The starting design was a nanobody that lay across a largely hydrophobic face of its target, an inositol monophosphatase from Sphingomonadaceae (possibly a single domain of it). Its CDR1 and CDR2 covered the target's strand residues Leu6, Phe8, Val28 and Phe31 and part of an adjoining loop. CDR3 reached from that loop, at target Gly17 to Phe20, to the helical Leu62 and Leu65, while the framework residues Phe37 and Trp112 also met the helix. All structures and outcomes described here come from computation, and none from measurement. Residues are numbered sequentially along each chain, without an antibody numbering scheme.

Target sequence: MSKIHLVFGGRVKDPRGLDFEDLGQIDVVGFFADYKAAEKAWRGAAQRTVDDAEMKYVVVHLHKLLEPELG

Starting nanobody, the first baseline: QVQLQESGGGSVQAGGSLTLSCAASGYLEDHLLMGWFRQAPGKENEGVAAIIPASGRATYADSVKGRFTISRDNAKDTVYLRMNSLKPEDTAIYYCASIYIDTRRDEVIYYWGQGTQVTVSS

Predicted structure:
Amino acid sequence: MSKIHLVFGGRVKDPRGLDFEDLGQIDVVGFFADYKAAEKAWRGAAQRTVDDAEMKYVVVHLHKLLEPELG
Amino acid sequence: QVQLQESGGGSVQAGGSLTLSCAASGYLEDHLLMGWFRQAPGKENEGVAAIIPASGRATYADSVKGRFTISRDNAKDTVYLRMNSLKPEDTAIYYCASIYIDTRRDEVIYYWGQGTQVTVSS
């Protein structure tokens, strides 16, 4: 089963949440079919921004986007 | 609720071009990311292209780089996928999808269109 991973990040108002301050400043790192590749990209981005506690990078599993919406 | 409506699919000969549209309800700039995904019969789903509506920054799968262009028109709340130099292997159902963040609930919300068929004959 193919899995699609997206890595993106940006500045959040609270590091515990997903309230990005400015959607125009979201950094899209890329799509990755392999979780290891996505994790490596995520770690690289997190490392490059380690000095900024409000920069947050996430991995999103896009295979969940391919499921029909309930409702 | 976000609703996504794809259009622009159809049949073309190899080497031809098509442009897909995805109209989103609400303000397009409020979506974190809009993207196109495709499913060919007997094949795994794959991401094709994505765009950040607020910035216009785009990313592409390697298989379509140089041939496909994603763009958006925030005034029309619509995302486009211009597909050039089409090959038979591009034949698939193409789905528009959205990642939206509900900041009140700190939730990532995913929306998925119904799909539009693209058929490329040799």

The first design carried Thr59Val+Ile99Arg in the nanobody. Thr59 in CDR2 had rested on target Val28 and Phe31, and Ile99 in CDR3 on target Leu62 and Leu65. Introducing the pair gave looser predicted binding, and it was dropped. No reliable pose emerged. A charged arginine against two leucines was a plausible cause, although the edits were not separated.

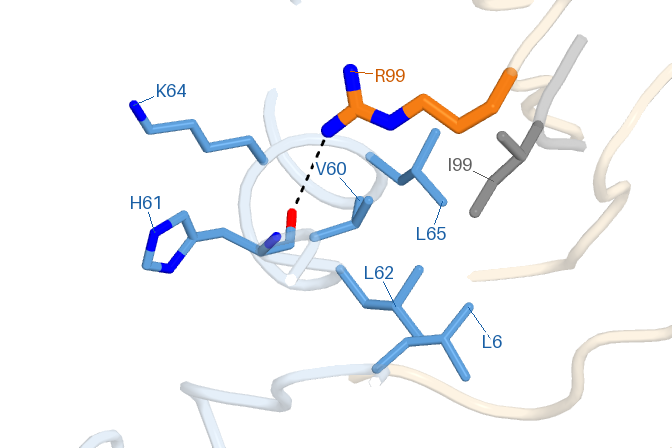
Ile99Arg near target Val60, Leu62 and Leu65, with the old side chain in gray, the new one in orange and target residues in blue. The close-ups each come from a single predicted structure, whose polar contacts are dashed; only those that persist from model to model count as bonds in the text.

In Ser55Pro+Tyr110Val, the CDR2 serine had touched target Gly24, and the CDR3 tyrosine had covered target Val60 and Leu65. The computed outcome was a more stable complex, which became the baseline. Val110 lay against target Leu62 and Leu65, while Pro55 found no lasting partner. The nanobody shifted, its Gln39 and Arg57 forming hydrogen bonds to target Ser2 and the Gly24 backbone, respectively. The smaller valine may have allowed this reseating, but proline could also have contributed by stiffening CDR2.

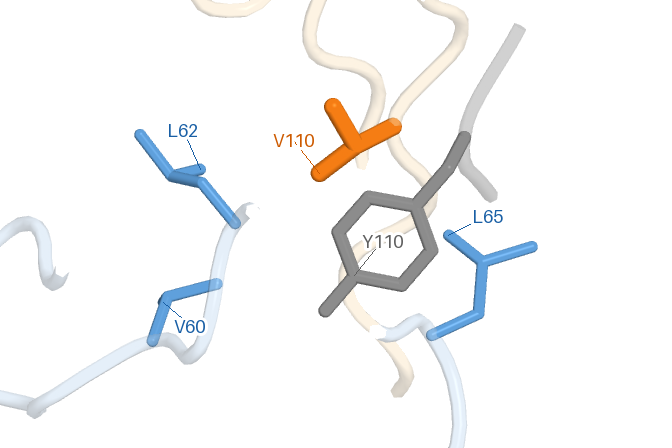
Tyr110Val beside target Val60, Leu62 and Leu65.

Arg57Ile replaced the CDR2 arginine that hydrogen-bonded to the backbone of target Gly24 and Ile26. The edit seemed to diminish predicted affinity and was not kept. Isoleucine only grazed Gly24. Its side chain cannot donate hydrogen bonds, and new packing by nanobody Ile52 and Thr59 apparently did not make up for their loss.

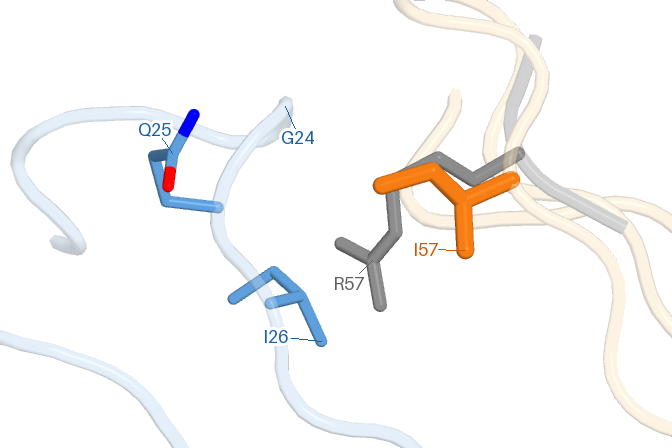
Arg57Ile beside target Gly24, Gln25 and Ile26.

Leu33Ser+Arg57Lys changed the same arginine along with a CDR1 leucine in light contact with target Leu6 and Val28. With both introduced, modelled binding was far looser, and the baseline stood. The nanobody could not be placed with confidence. Lysine retains the charge but lacks arginine's broad array of donors, and serine offers little to a hydrophobic strand, so either could have been responsible.

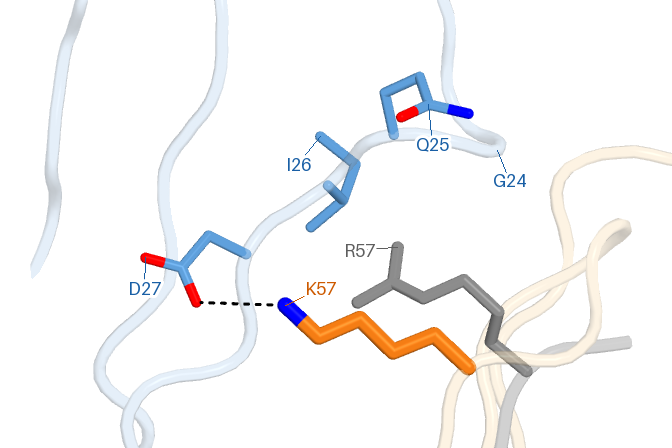
Arg57Lys beside the target stretch from Gly24 to Asp27.

Next came Leu32Ala+Arg57Val+Val110Ile. Leu32 had contacted target Phe8 and Ile26, Arg57 the loop backbone, and Val110 target Leu62 and Leu65. The combination was predicted to destabilize the complex and was set aside. In a shifted pose, Ala32 merely brushed target Leu23, Val57 had no stable contact, and Ile110 met target Val60 and Leu62. The lost leucine packing and arginine hydrogen bonds were both likely costs.

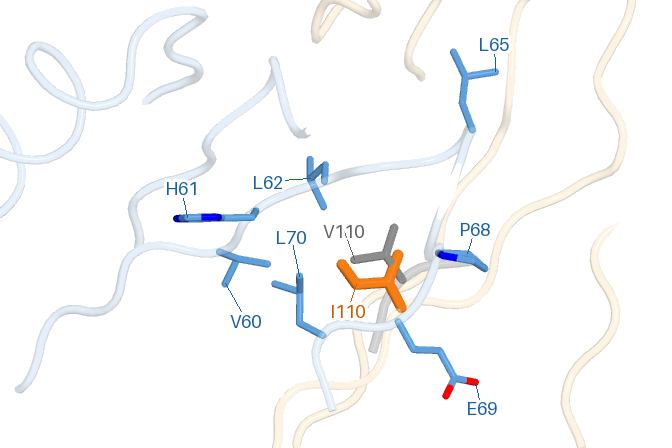
Val110Ile near target Val60, Leu62 and Leu65.

Leu33Tyr altered only the leucine that skimmed target Leu6 and Val28. It appeared to cut predicted affinity sharply and was discarded. No dependable pose was found, suggesting that this lightly engaged position had little room for a rigid ring with a polar tip.

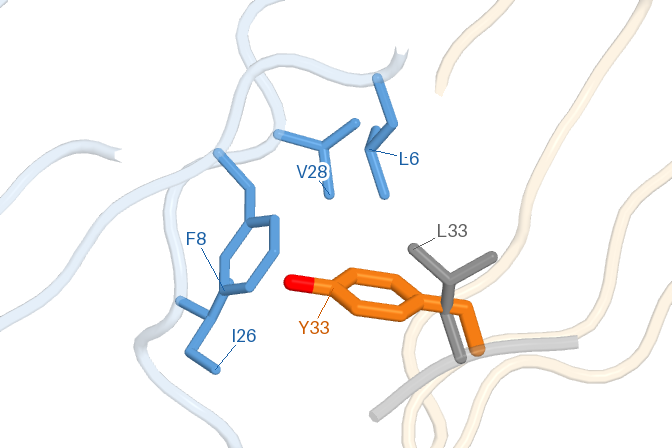
Leu33Tyr facing target Leu6, Phe8, Ile26 and Val28.

Ile52Trp+Val110Leu enlarged two side chains. Ile52 in CDR2 had loosely touched target Leu23, Gly24, Ile26 and Val28, while Val110 sat on the helix leucines. Introducing them loosened computed binding greatly, so neither was retained. The complex had no well-defined arrangement. Crowding by tryptophan was a reasonable suspicion, though leucine's share remained unknown.

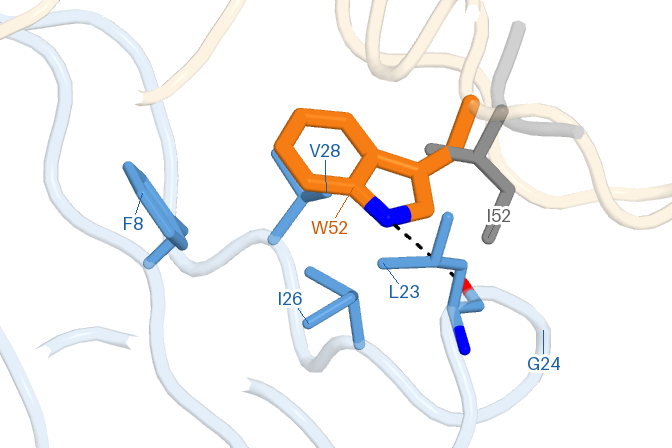
Ile52Trp among target Leu23, Gly24, Ile26 and Val28.

Leu32Tyr+Ile101Phe placed aromatic rings where Leu32 had met target Phe8 and Ile26, and where Ile101 in CDR3 had met target Phe8, Leu18 and Phe20. The predicted outcome was a much less stable complex, and the baseline remained. Again no convincing pose formed. Both original residues leaned on the same phenylalanine, so two larger rings may have overfilled the space around it.

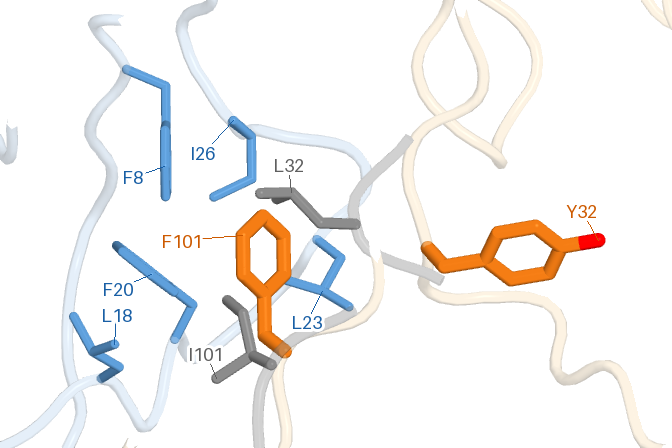
Leu32Tyr+Ile101Phe around target Phe8, Leu18, Phe20 and Ile26.

Asp30Asn neutralized a CDR1 residue in marginal contact with target Leu23. It seemed to enhance predicted affinity and joined the baseline. Asparagine touched Leu23 just as lightly, while nanobody Ile52 gained packing against target Ile26. Removing a charge beside a hydrophobic residue may have helped, but the contacts explained little.

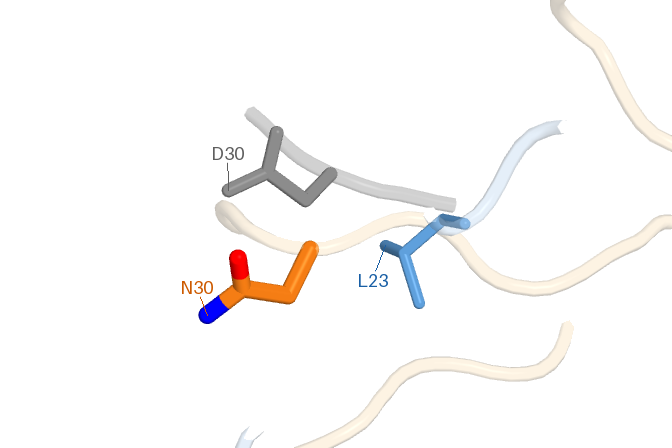
Asp30Asn beside target Leu23.

Asp106Asn made the same substitution in CDR3, where aspartate lay against target Gly17 and hydrogen-bonded to the Leu18 backbone. With it introduced, modelled binding held about steady, and the baseline was unchanged. Asparagine preserved both interactions, implying that they did not require a negative charge.

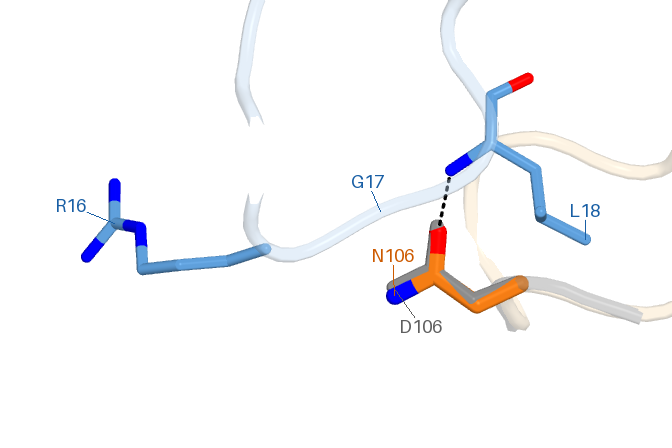
Asp106Asn beside target Arg16, Gly17 and Leu18.

In Ile52Met+Ile101Phe, Ile52 had contacted target Ile26 and Val28, and Ile101 the target cluster of Phe8, Leu18 and Phe20. The pair was computed to destabilize the complex severely and was abandoned. Phe101 reached the same cluster, but Met52 kept only Val28, and the hydrogen bond from nanobody Gln39 to target Ser2 disappeared. The new shapes may have disturbed the fit across the interface.

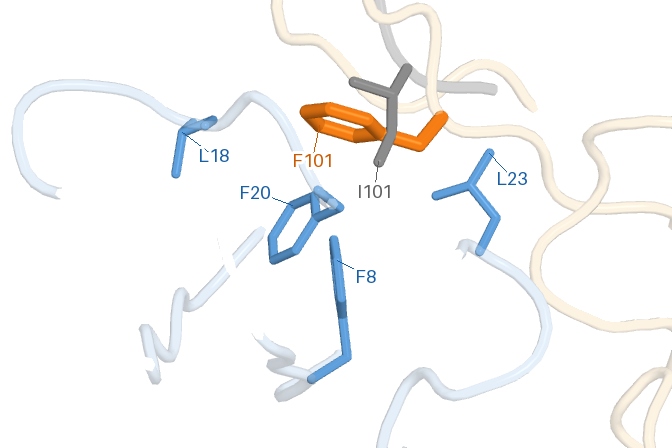
Ile101Phe against target Phe8, Leu18 and Phe20.

Leu33Glu+Ile99Leu+Arg105Gly changed the leucine bordering target Leu6 and Val28, the isoleucine on target Leu62, and a CDR3 arginine with no regular partner. Together they appeared to reduce predicted affinity steeply and were not carried forward. No trustworthy pose resulted. Glutamate facing hydrophobic strands was the most obvious liability, though the other edits could not be cleared.

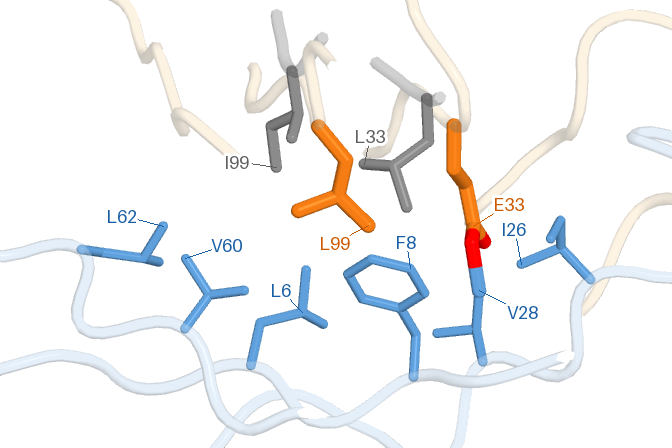
Leu33Glu and Ile99Leu near target Leu6, Val28, Val60 and Leu62.

Leu28Glu+Pro55Gly+Asp106Asn involved a CDR1 leucine with no sustained target contact, the proline that by then touched target Gly24, and the aspartate at target Gly17 and Leu18. Introducing all three tightened predicted binding and set a new baseline. Glu28 and Gly55 made no persistent contacts, and Asn106 kept those of aspartate. Nanobody Leu33 and Ala54 settled onto target Leu6 and Leu23, respectively, while Ile52 left target Ile26. Since Asp106Asn alone had been neutral, the gain perhaps came from the other edits adjusting the loops.

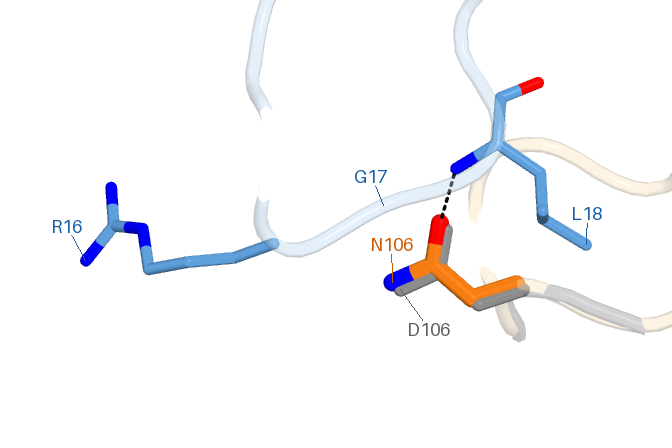
Asp106Asn, one of the three edits, near target Arg16, Gly17 and Leu18.

Arg57Gly+Val108Trp removed the arginine bonded to the target loop and enlarged a CDR3 valine resting on target Phe8 and Val60. The modelled outcome was a far less stable complex, and the baseline held. Gly57 lost hold of the target. Trp108 additionally reached target Leu18 and Val58, but nanobody Ile101 lost target Phe8. Tryptophan may have displaced its neighbour, compounding the loss of the hydrogen bonds.

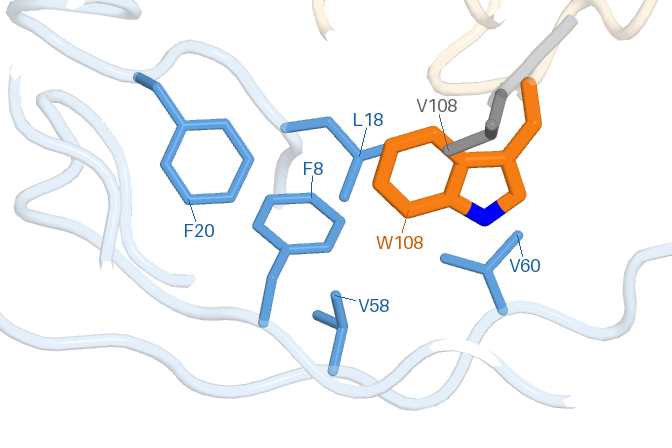
Val108Trp among target Phe8, Leu18, Val58 and Val60.

Asn106His returned to the residue that touched target Gly17 and bonded to the Leu18 backbone. It seemed to leave predicted affinity intact, and asparagine stayed. Histidine made the same contacts, suggesting that several polar side chains could serve at this site.

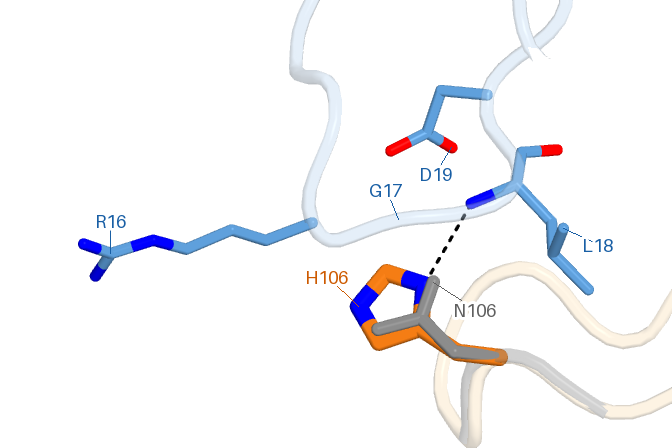
Asn106His beside the target loop from Arg16 to Asp19.

Ile52Leu moved the branch point of a side chain that now rested on target Val28. Introducing it left computed binding essentially level, so isoleucine was retained. Leucine contacted target Ile26 instead, apparently trading one hydrophobic partner for an equivalent one.

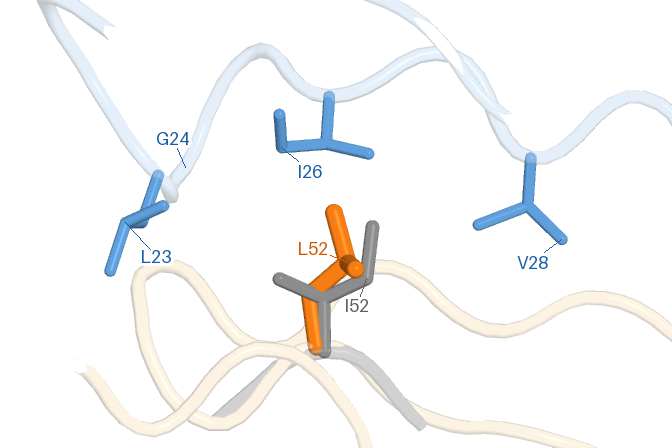
Ile52Leu near target Ile26 and Val28.

Ile52Met, this time alone, replaced the same isoleucine on target Val28. It was predicted to destabilize the complex and was not adopted. Methionine spread over target Gly24, Ile26 and Val28, but nanobody Gln39 and Asn45 lost their hydrogen bonds to the target Ser2 backbone, while Tyr95 and Trp112 gained contacts with target Lys64 and His63, respectively. The longer chain may have tilted the nanobody. This made methionine a likely contributor to the earlier decline with Ile101Phe.

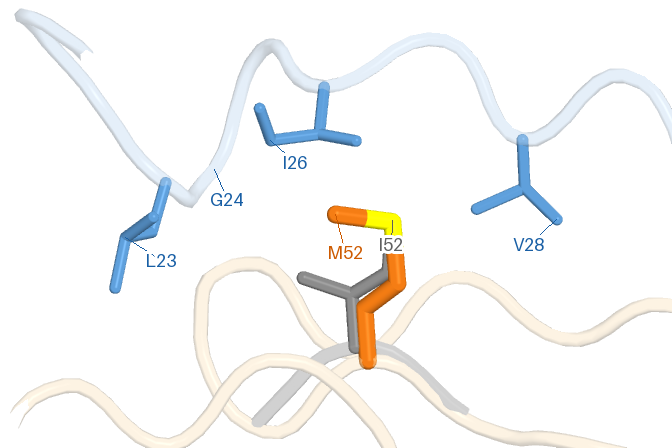
Ile52Met near target Gly24, Ile26 and Val28.

The best design overall was therefore the baseline established by Leu28Glu+Pro55Gly+Asp106Asn, which differed from the start by Leu28Glu+Asp30Asn+Ser55Gly+Asp106Asn+Tyr110Val. Its interface was modelled with confidence, and its predicted binding was far stronger than that of the starting nanobody.

Final sequence: QVQLQESGGGSVQAGGSLTLSCAASGYEENHLLMGWFRQAPGKENEGVAAIIPAGGRATYADSVKGRFTISRDNAKDTVYLRMNSLKPEDTAIYYCASIYIDTRRNEVIVYWGQGTQVTVSS

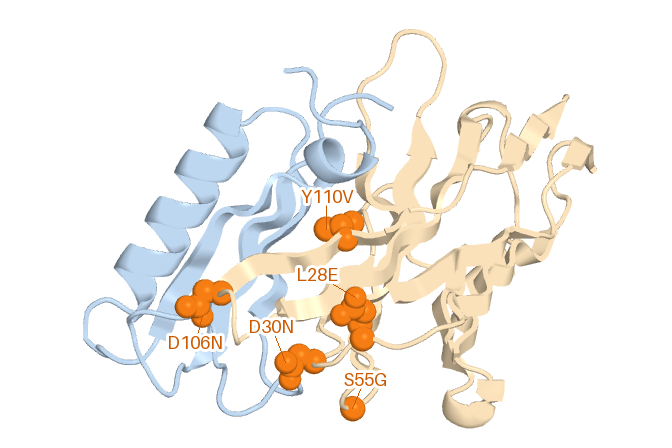
The whole final complex, with the target in pale blue, the nanobody in pale orange and the side chains that differ from the start as orange spheres.

For this target, the predictions favored moderately sized aliphatic side chains over the hydrophobic face. Nanobody Leu32, Ile101 and Val108 surrounded target Phe8, Leu33 covered target Leu6 and Phe31, and Ile99 and Val110 met target Leu62, supported by framework Phe37 and Trp112. Nanobody position 52 accepted isoleucine or leucine, but methionine fared worse. Polar groups were favored at the edges: Arg57 for the backbone of target Gly24 and Ile26, Gln39 and Asn45 for target Ser2, and aspartate, asparagine or histidine at 106 for the target Leu18 backbone. Asparagine was preferred to aspartate at nanobody position 30.

The predictions argued against replacing the nanobody's Arg57 or Leu33, putting charges against the hydrophobic face, or adding aromatic bulk at its positions 32, 33, 52, 101 and 108. Of these warnings, only Arg57Ile and Leu33Tyr were tested singly, and the rest came from combined edits. Touching more of the target did not in itself improve predicted binding, which was best when compact hydrophobic packing left the surrounding hydrogen bonds in place.